Substitutions in a minibinder against a bacterial AMP-binding enzyme C-terminal domain-containing protein

Target sequence: MFNAHPDVKRTALVGVGREPVLCVEKEPGTKSTKEELTKELLALGARHEHTRRVKTVLFHPSFPVDIRHNAKIVREKLAVWAAQRLA

Starting binder: SRRELRKALIDALEDFAMAVHDMEKMAKSPADAKKALKEIRKYFNKLKKLKKKIELEEVLKNELREAIELLREVLEKFGLGKDIKEFENILN

Here is the predicted structure of the unmutated complex.
């Protein structure tokens, strides 16, 4: 759903405490600002019951991935990173 | 306030790192790289000003180091390796 946005390379939804946090890797060379993309992604999430609780968007320059599994996102590292950002 | 300064520092670091990643992916020539470097300097100068006001947490310092390492690789690719010194000095 969030990955359908043309300025988004990939996303991951992680938990920080009891809150869902959307982590975003922006597509290189696109013109949307972080602020514009945040507004659009939060609006998109609000349209669906499963993502309506998402109130926080964080931008990671390049997601940690497992090189052995061809770019599988390392969610544990991303969750730790998100928690540190929000602390 | 410290909370506001920390947020601004994080925003500047993100802008810097994202601009470096954009350069790595999009630049096809030394001219492209020089143009991208102008934007990178803009964000870096903002980061330098904020770093004077608030200490860089170790996690953020590591992220800054990683972004600068990538910038070095890209600059060297286009024969602009001499330009990295101004960025590396922030890590001292």
């Amino acid at each position: 759903m969030f990955n359908a946005h043309p300025d988004v390379k990939r996303t991951a939804l992680v938990g920080v405490g009891r809150e869902p946090v959307l982590c975003v890797e922006k597509e290189p060379g696109t013109k949307s600002t972080k602020e514009e993309l945040t507004k659009e992604l939060l609006a998109l999430g609000a349209r669906h019951e499963h993502t309506r609780r998402v109130k926080t968007v964080l931008f990671h320059p390049s997601f940690p991935v497992d090189i052995r599994h061809n770019a599988k996102i390392v969610r544990e590292k991303l969750a730790v990173w998100a928690a540190q950002r929000l602390a | 306030s410290r909370r506001e300064l920390r947020k601004a520092l994080i925003d500047a670091l993100e802008d810097f790192a994202m601009a470096v990643h954009d350069m790595e992916k999009m630049a096809k020539s030394p001219a492209d790289a020089k143009k991208a470097l102008k934007e990178i300097r803009k964000y870096f100068n903002k980061l330098k000003k904020l770093k004077k006001k608030i200490e860089l947490e170790e996690v953020l310092k590591n992220e800054l180091r990683e972004a600068i390492e990538l910038l070095r690789e890209v600059l060297e690719k286009f024969g602009l390796g001499k330009d990295i010194k101004e960025f590396e000095n922030i890590l001292n």

All structures and binding effects described here were computed, not measured.

Step 1. I10L+K25E changed two helix 1 residues of the starting binder, the first parent sequence. Ile10 had packed against target Arg85, and Lys25 against target Pro28, near the like-charged Lys9. Swapped into the parent sequence, the pair impaired predicted binding. No reliable complex emerged, so any benefit from relieving the charge repulsion could not be seen.

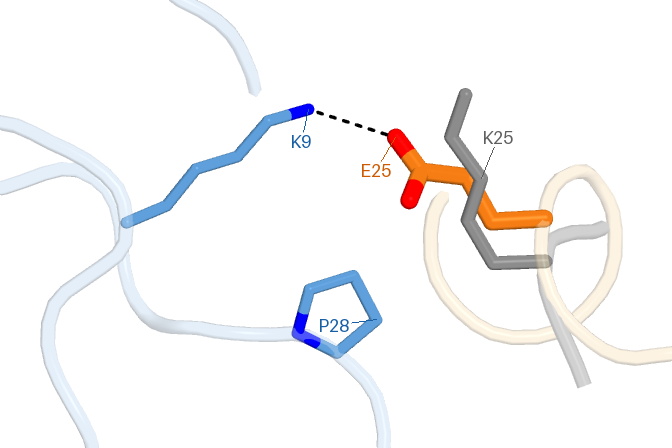
K25E beside target Lys9 and Pro28, with the old side chain gray, the new one orange and target residues blue. These views use one predicted model apiece and draw its polar contacts as dashes; the description keeps to bonds found in a majority of the models.

Step 2. I10F+D22Y put aromatic rings where Ile10 had met target Arg85 and Asp22 had met target Pro28. On this prediction, binding would be weaker. The binder could not be placed with confidence, possibly because one or both rings were too bulky.

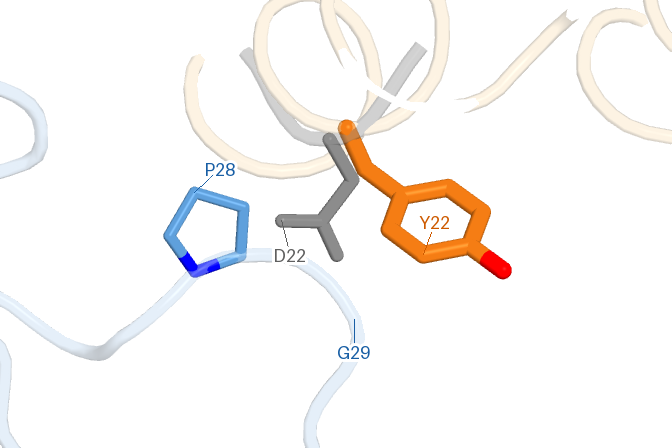
D22Y with target Pro28 and Gly29.

Step 3. D11E+E14V altered two helix 1 acids. Asp11 had formed a salt bridge and a backbone hydrogen bond with target Lys34, while Glu14 had bridged target Lys34 and Arg85. With the parent sequence as the baseline, predicted affinity fell. The binding pose became uncertain, perhaps because valine could not pair with either positive charge.

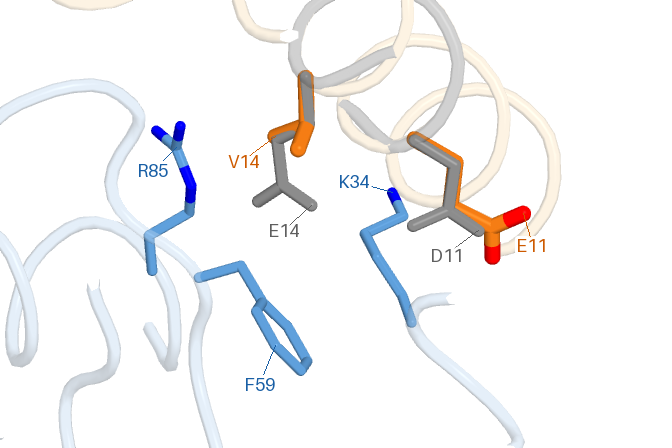
D11E+E14V overlaid on the parent pose, with target Lys34, Phe59 and Arg85.

Step 4. M18I+V59P replaced Met18, which had lain against target Lys26, Lys34 and Pro61, and helix 3 Val59, which had touched target Gln84. Introducing the pair boosted predicted binding, and this became the parent sequence. Ile18 kept only the Pro61 contact, and Pro59 still met Gln84. A less flexible hydrophobic side chain may have suited the proline ring, although either substitution could have been responsible.

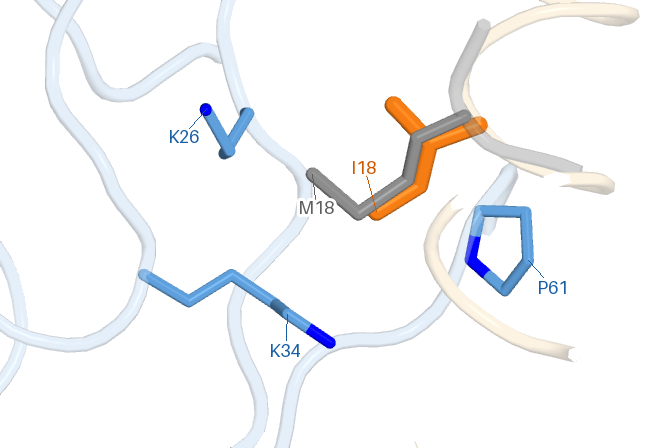
M18I with target Lys26, Lys34 and Pro61.

Step 5. I10R+E14Q+D22E+K25L ran along helix 1, where Ile10 had contacted target Arg85, Glu14 target Lys34 and Arg85, and Asp22 target Pro28, while Lys25 had sat near target Lys9. The model indicated much weaker binding and found no dependable pose. Adding a positive charge near Arg85 while neutralizing its acidic partner was a plausible cause.

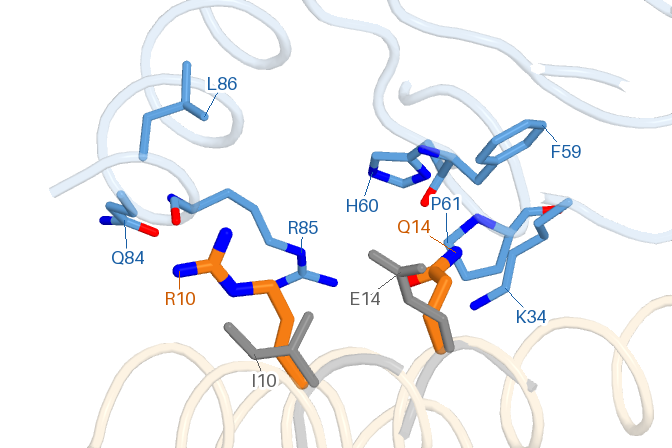
I10R+E14Q overlaid on the parent pose, with target residues including Lys34, Pro61 and Arg85.

Step 6. D11E+Y43K lengthened Asp11, a partner of target Lys34, and replaced helix 2 Tyr43, which had no consistent target contact. Predicted affinity dropped below that of the parent sequence. Glu11 lost both bonds to Lys34 and approached target Glu35, suggesting that the extra reach traded attraction for repulsion. Hydrogen bonds from binder Arg6 to the target Arg85 backbone and from binder Glu63 to target Trp81 also disappeared.

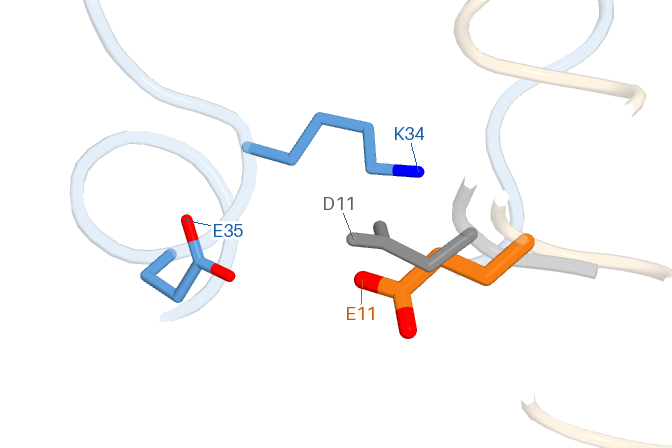
D11E with target Lys34 and Glu35.

Step 7. D22E+I54V extended Asp22, which had rested on target Pro28, and shortened Ile54, a loop residue with no lasting target contact. Together they impaired modelled binding. Glu22 still met Pro28 and Val54 gained no partner, but binder Arg6 lost its hydrogen bond to the target Arg85 backbone. The local contacts offered little explanation.

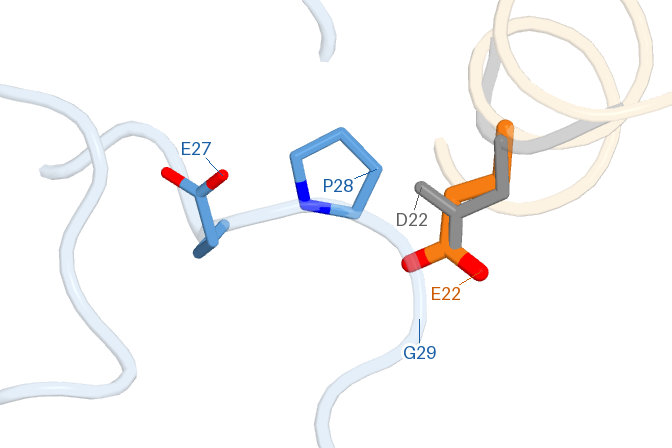
D22E with target Glu27, Pro28 and Gly29.

Step 8. E14D+K34R shortened the acid bridging target Lys34 and Arg85, and replaced the binder's own Lys34, which lay in helix 2 without a stable target contact. On this prediction, binding would be stronger, and both substitutions entered the parent sequence. Asp14 bridged only Arg85, and binder Arg34 remained off the interface. Binder Asp11 lost its bonds to target Lys34, and Arg6 its bond to the Arg85 backbone. These losses left the gain unexplained, but suggested that those bonds were dispensable.

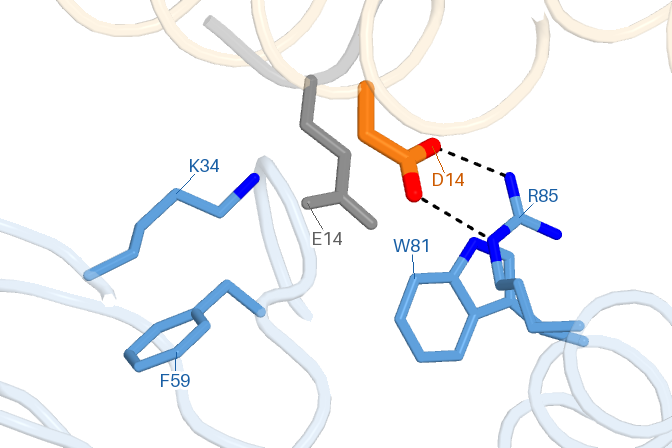
E14D with target Lys34, Phe59, Trp81 and Arg85.

Step 9. A17Q+H21F enlarged two helix 1 residues that had packed on target Pro61, with His21 also reaching target Ser62. Relative to the parent sequence, the pair lowered predicted affinity. Both new residues kept those contacts, and binder Leu60 came to rest on target Gln84. The contacts did not account for the decline, though a small residue and a polar ring may have suited this loop better.

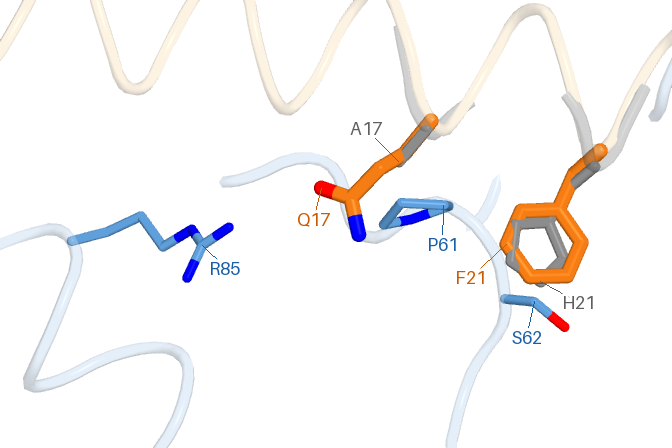
A17Q+H21F with target Pro61, Ser62 and Arg85.

Step 10. P59H+E63Y changed helix 3, where Pro59 had grazed target Gln84 and Glu63 had formed a salt bridge with target Arg85. The swap severely impaired predicted binding. No convincing pose remained, which could reflect the lost charge pair or crowding by the larger rings.

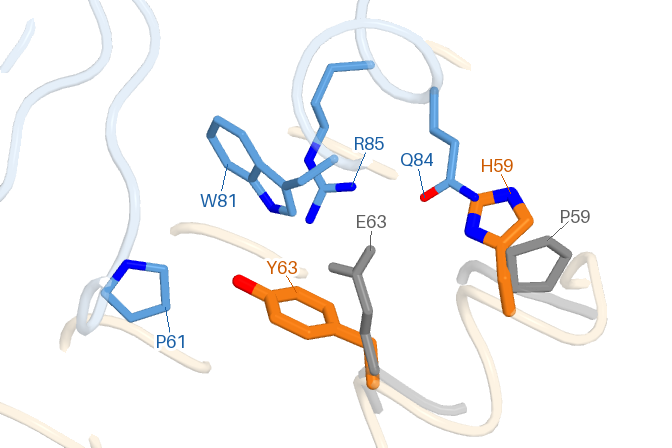
P59H+E63Y with target Pro61, Trp81, Gln84 and Arg85.

Step 11. R6Y+D15E replaced Arg6, hydrogen-bonded to the backbone of target Gln84, and Asp15, salt-bridged to target Lys34. Binding was predicted to be far weaker. Tyr6 hydrogen-bonded to Gln84 and Glu15 both bridged and packed against Lys34, yet binder Asp22 left target Pro28. The new side chains may have shifted helix 1 enough to loosen its far end.

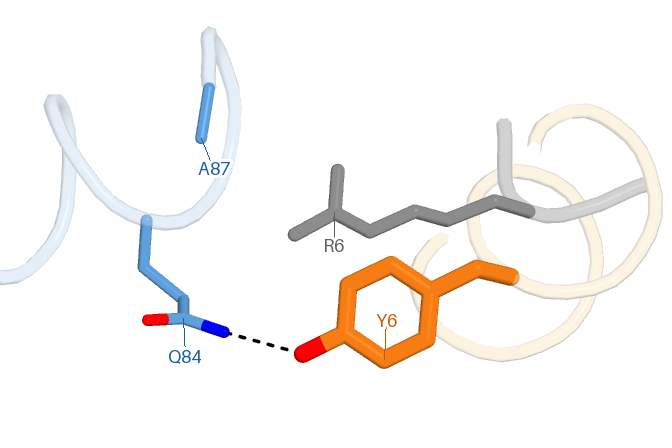
R6Y with target Gln84 and Ala87.

Step 12. I18F+D22E enlarged Ile18 and Asp22, which had sat on target Pro61 and Pro28, respectively. Against the parent baseline, predicted affinity fell sharply. Phe18 stayed on Pro61, but Glu22 only brushed target Pro28 and Gly29. Binder Asp15 lost its bridge to target Lys34, and Ala17 left Pro61. New contacts from binder Arg6 and Leu60 to target Gln84, and from Lys25 to the Pro61 backbone, did not compensate. The added bulk probably disturbed the seating of helix 1.

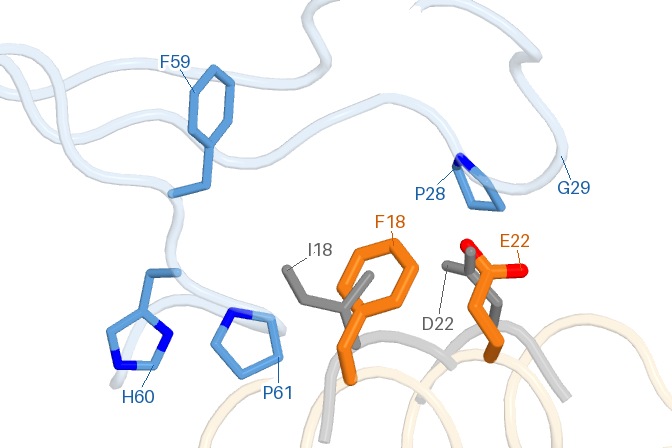
I18F+D22E with target Pro28, Gly29, Phe59, His60 and Pro61.

Step 13. A17P+E66D replaced Ala17, which had touched target Pro61, and helix 3 Glu66, which had no regular target partner. These changes greatly impaired computed binding. The contacts at both positions were unchanged, so a likelier cause was strain from placing proline, which lacks a backbone amide hydrogen, in the middle of helix 1.

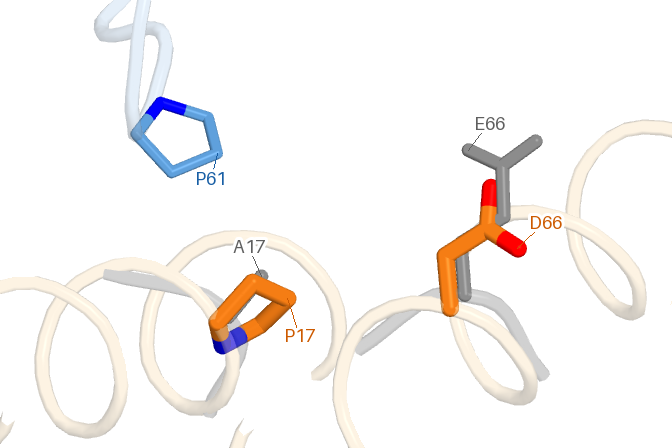
A17P+E66D, shown with target Pro61.

Step 14. I18S+P59V exchanged Ile18, packed on target Pro61, for a small polar residue and restored valine where Pro59 had lightly touched target Gln84. On this prediction, binding would be much weaker. Ser18 still reached Pro61 and Val59 packed against Gln84. Serine presumably buried too little nonpolar surface, although the loss of Pro59 may also have mattered.

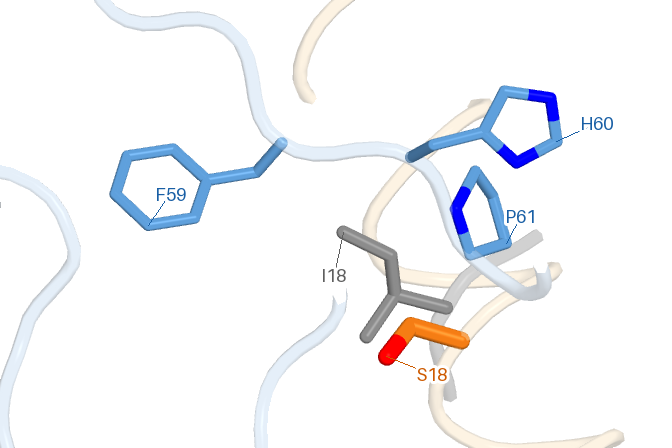
I18S with target Phe59, His60 and Pro61.

Step 15. M26I+A33V+L60F+E73K changed Met26, which had covered target Pro28 and Gly29, and helix 3 Leu60, which had just reached target Arg85. Ala33 in helix 2 and Glu73 in helix 3 had no persistent target contacts. Compared with the parent sequence, predicted affinity rose, and all four were carried forward. Ile26 kept Pro28, Phe60 packed against target Gln84 and Arg85, and Val33 and Lys73 stayed off the interface. The ring may have covered the aliphatic stems of those target side chains more fully, but its contribution was not isolated.

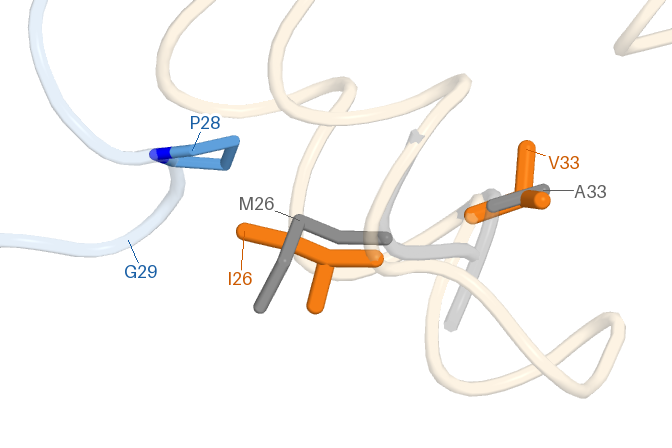
M26I+A33V, shown with target Pro28 and Gly29.

Step 16. L13I+D14A altered two helix 1 neighbors of target Arg85: Leu13 had skimmed it and Asp14 had formed a salt bridge with it. The pair heavily impaired predicted binding and left no trustworthy pose. As in steps 3 and 5, removing the acid at position 14 may have cost an anchor, though it was never changed alone.

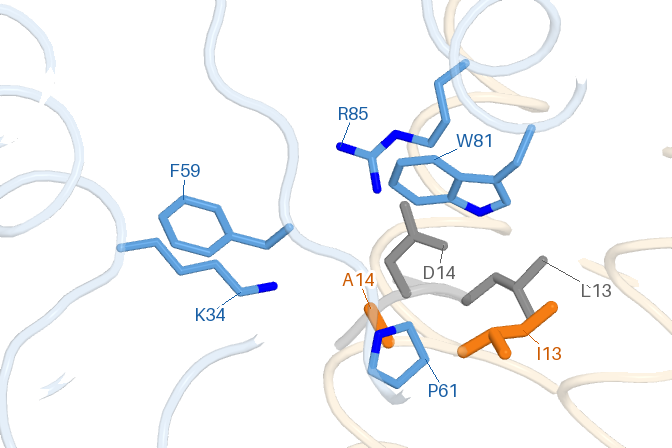
L13I+D14A with target Lys34, Phe59, Pro61, Trp81 and Arg85.

The best design came from step 15 and carried E14D+M18I+M26I+A33V+K34R+V59P+L60F+E73K. Its predicted binding was far stronger than that of the starting binder, with a confidently modelled interface.

Final binder: SRRELRKALIDALDDFAIAVHDMEKIAKSPADVRKALKEIRKYFNKLKKLKKKIELEEPFKNELREAIELLRKVLEKFGLGKDIKEFENILN

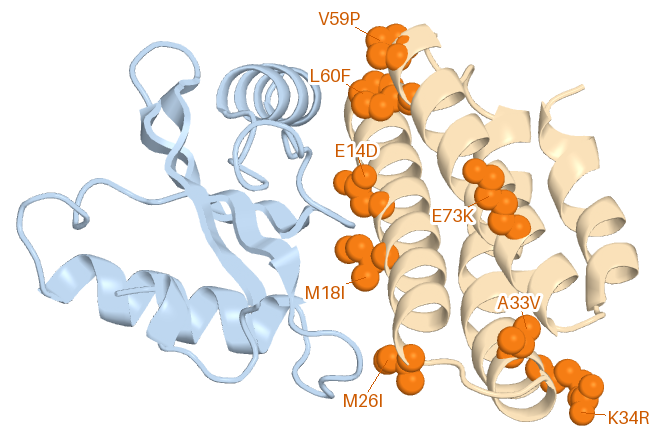
The final complex, with the target pale blue, the binder pale orange and side chains differing from the start as orange spheres.

The predictions favored a binder that surrounded target Arg85 with acids at positions 14 and 63 and with hydrophobic packing from Ile10 and Phe60. Target Gln84 met Phe60 and took a backbone hydrogen bond from binder Arg6, while target Lys34 paired with binder Asp15. Around target Pro61, the preferred binder residues were a small Ala17, a medium-sized hydrophobic Ile18 that also reached target Phe59, and His21, which also met target Ser62. Target Pro28 was covered by binder Asp22, Lys25 and Ile26, with Lys25 bridging to target Glu25 despite the nearby Lys9.

The predictions disfavored removing the acids at binder positions 14 or 63, replacing Ile10, lengthening the aspartates at 11, 15 or 22, tyrosine at 6, glutamine or proline at 17, and phenylalanine or serine at 18. Because every step combined substitutions, these preferences remained inferences, best supported where they recurred, as at positions 10, 14 and 22.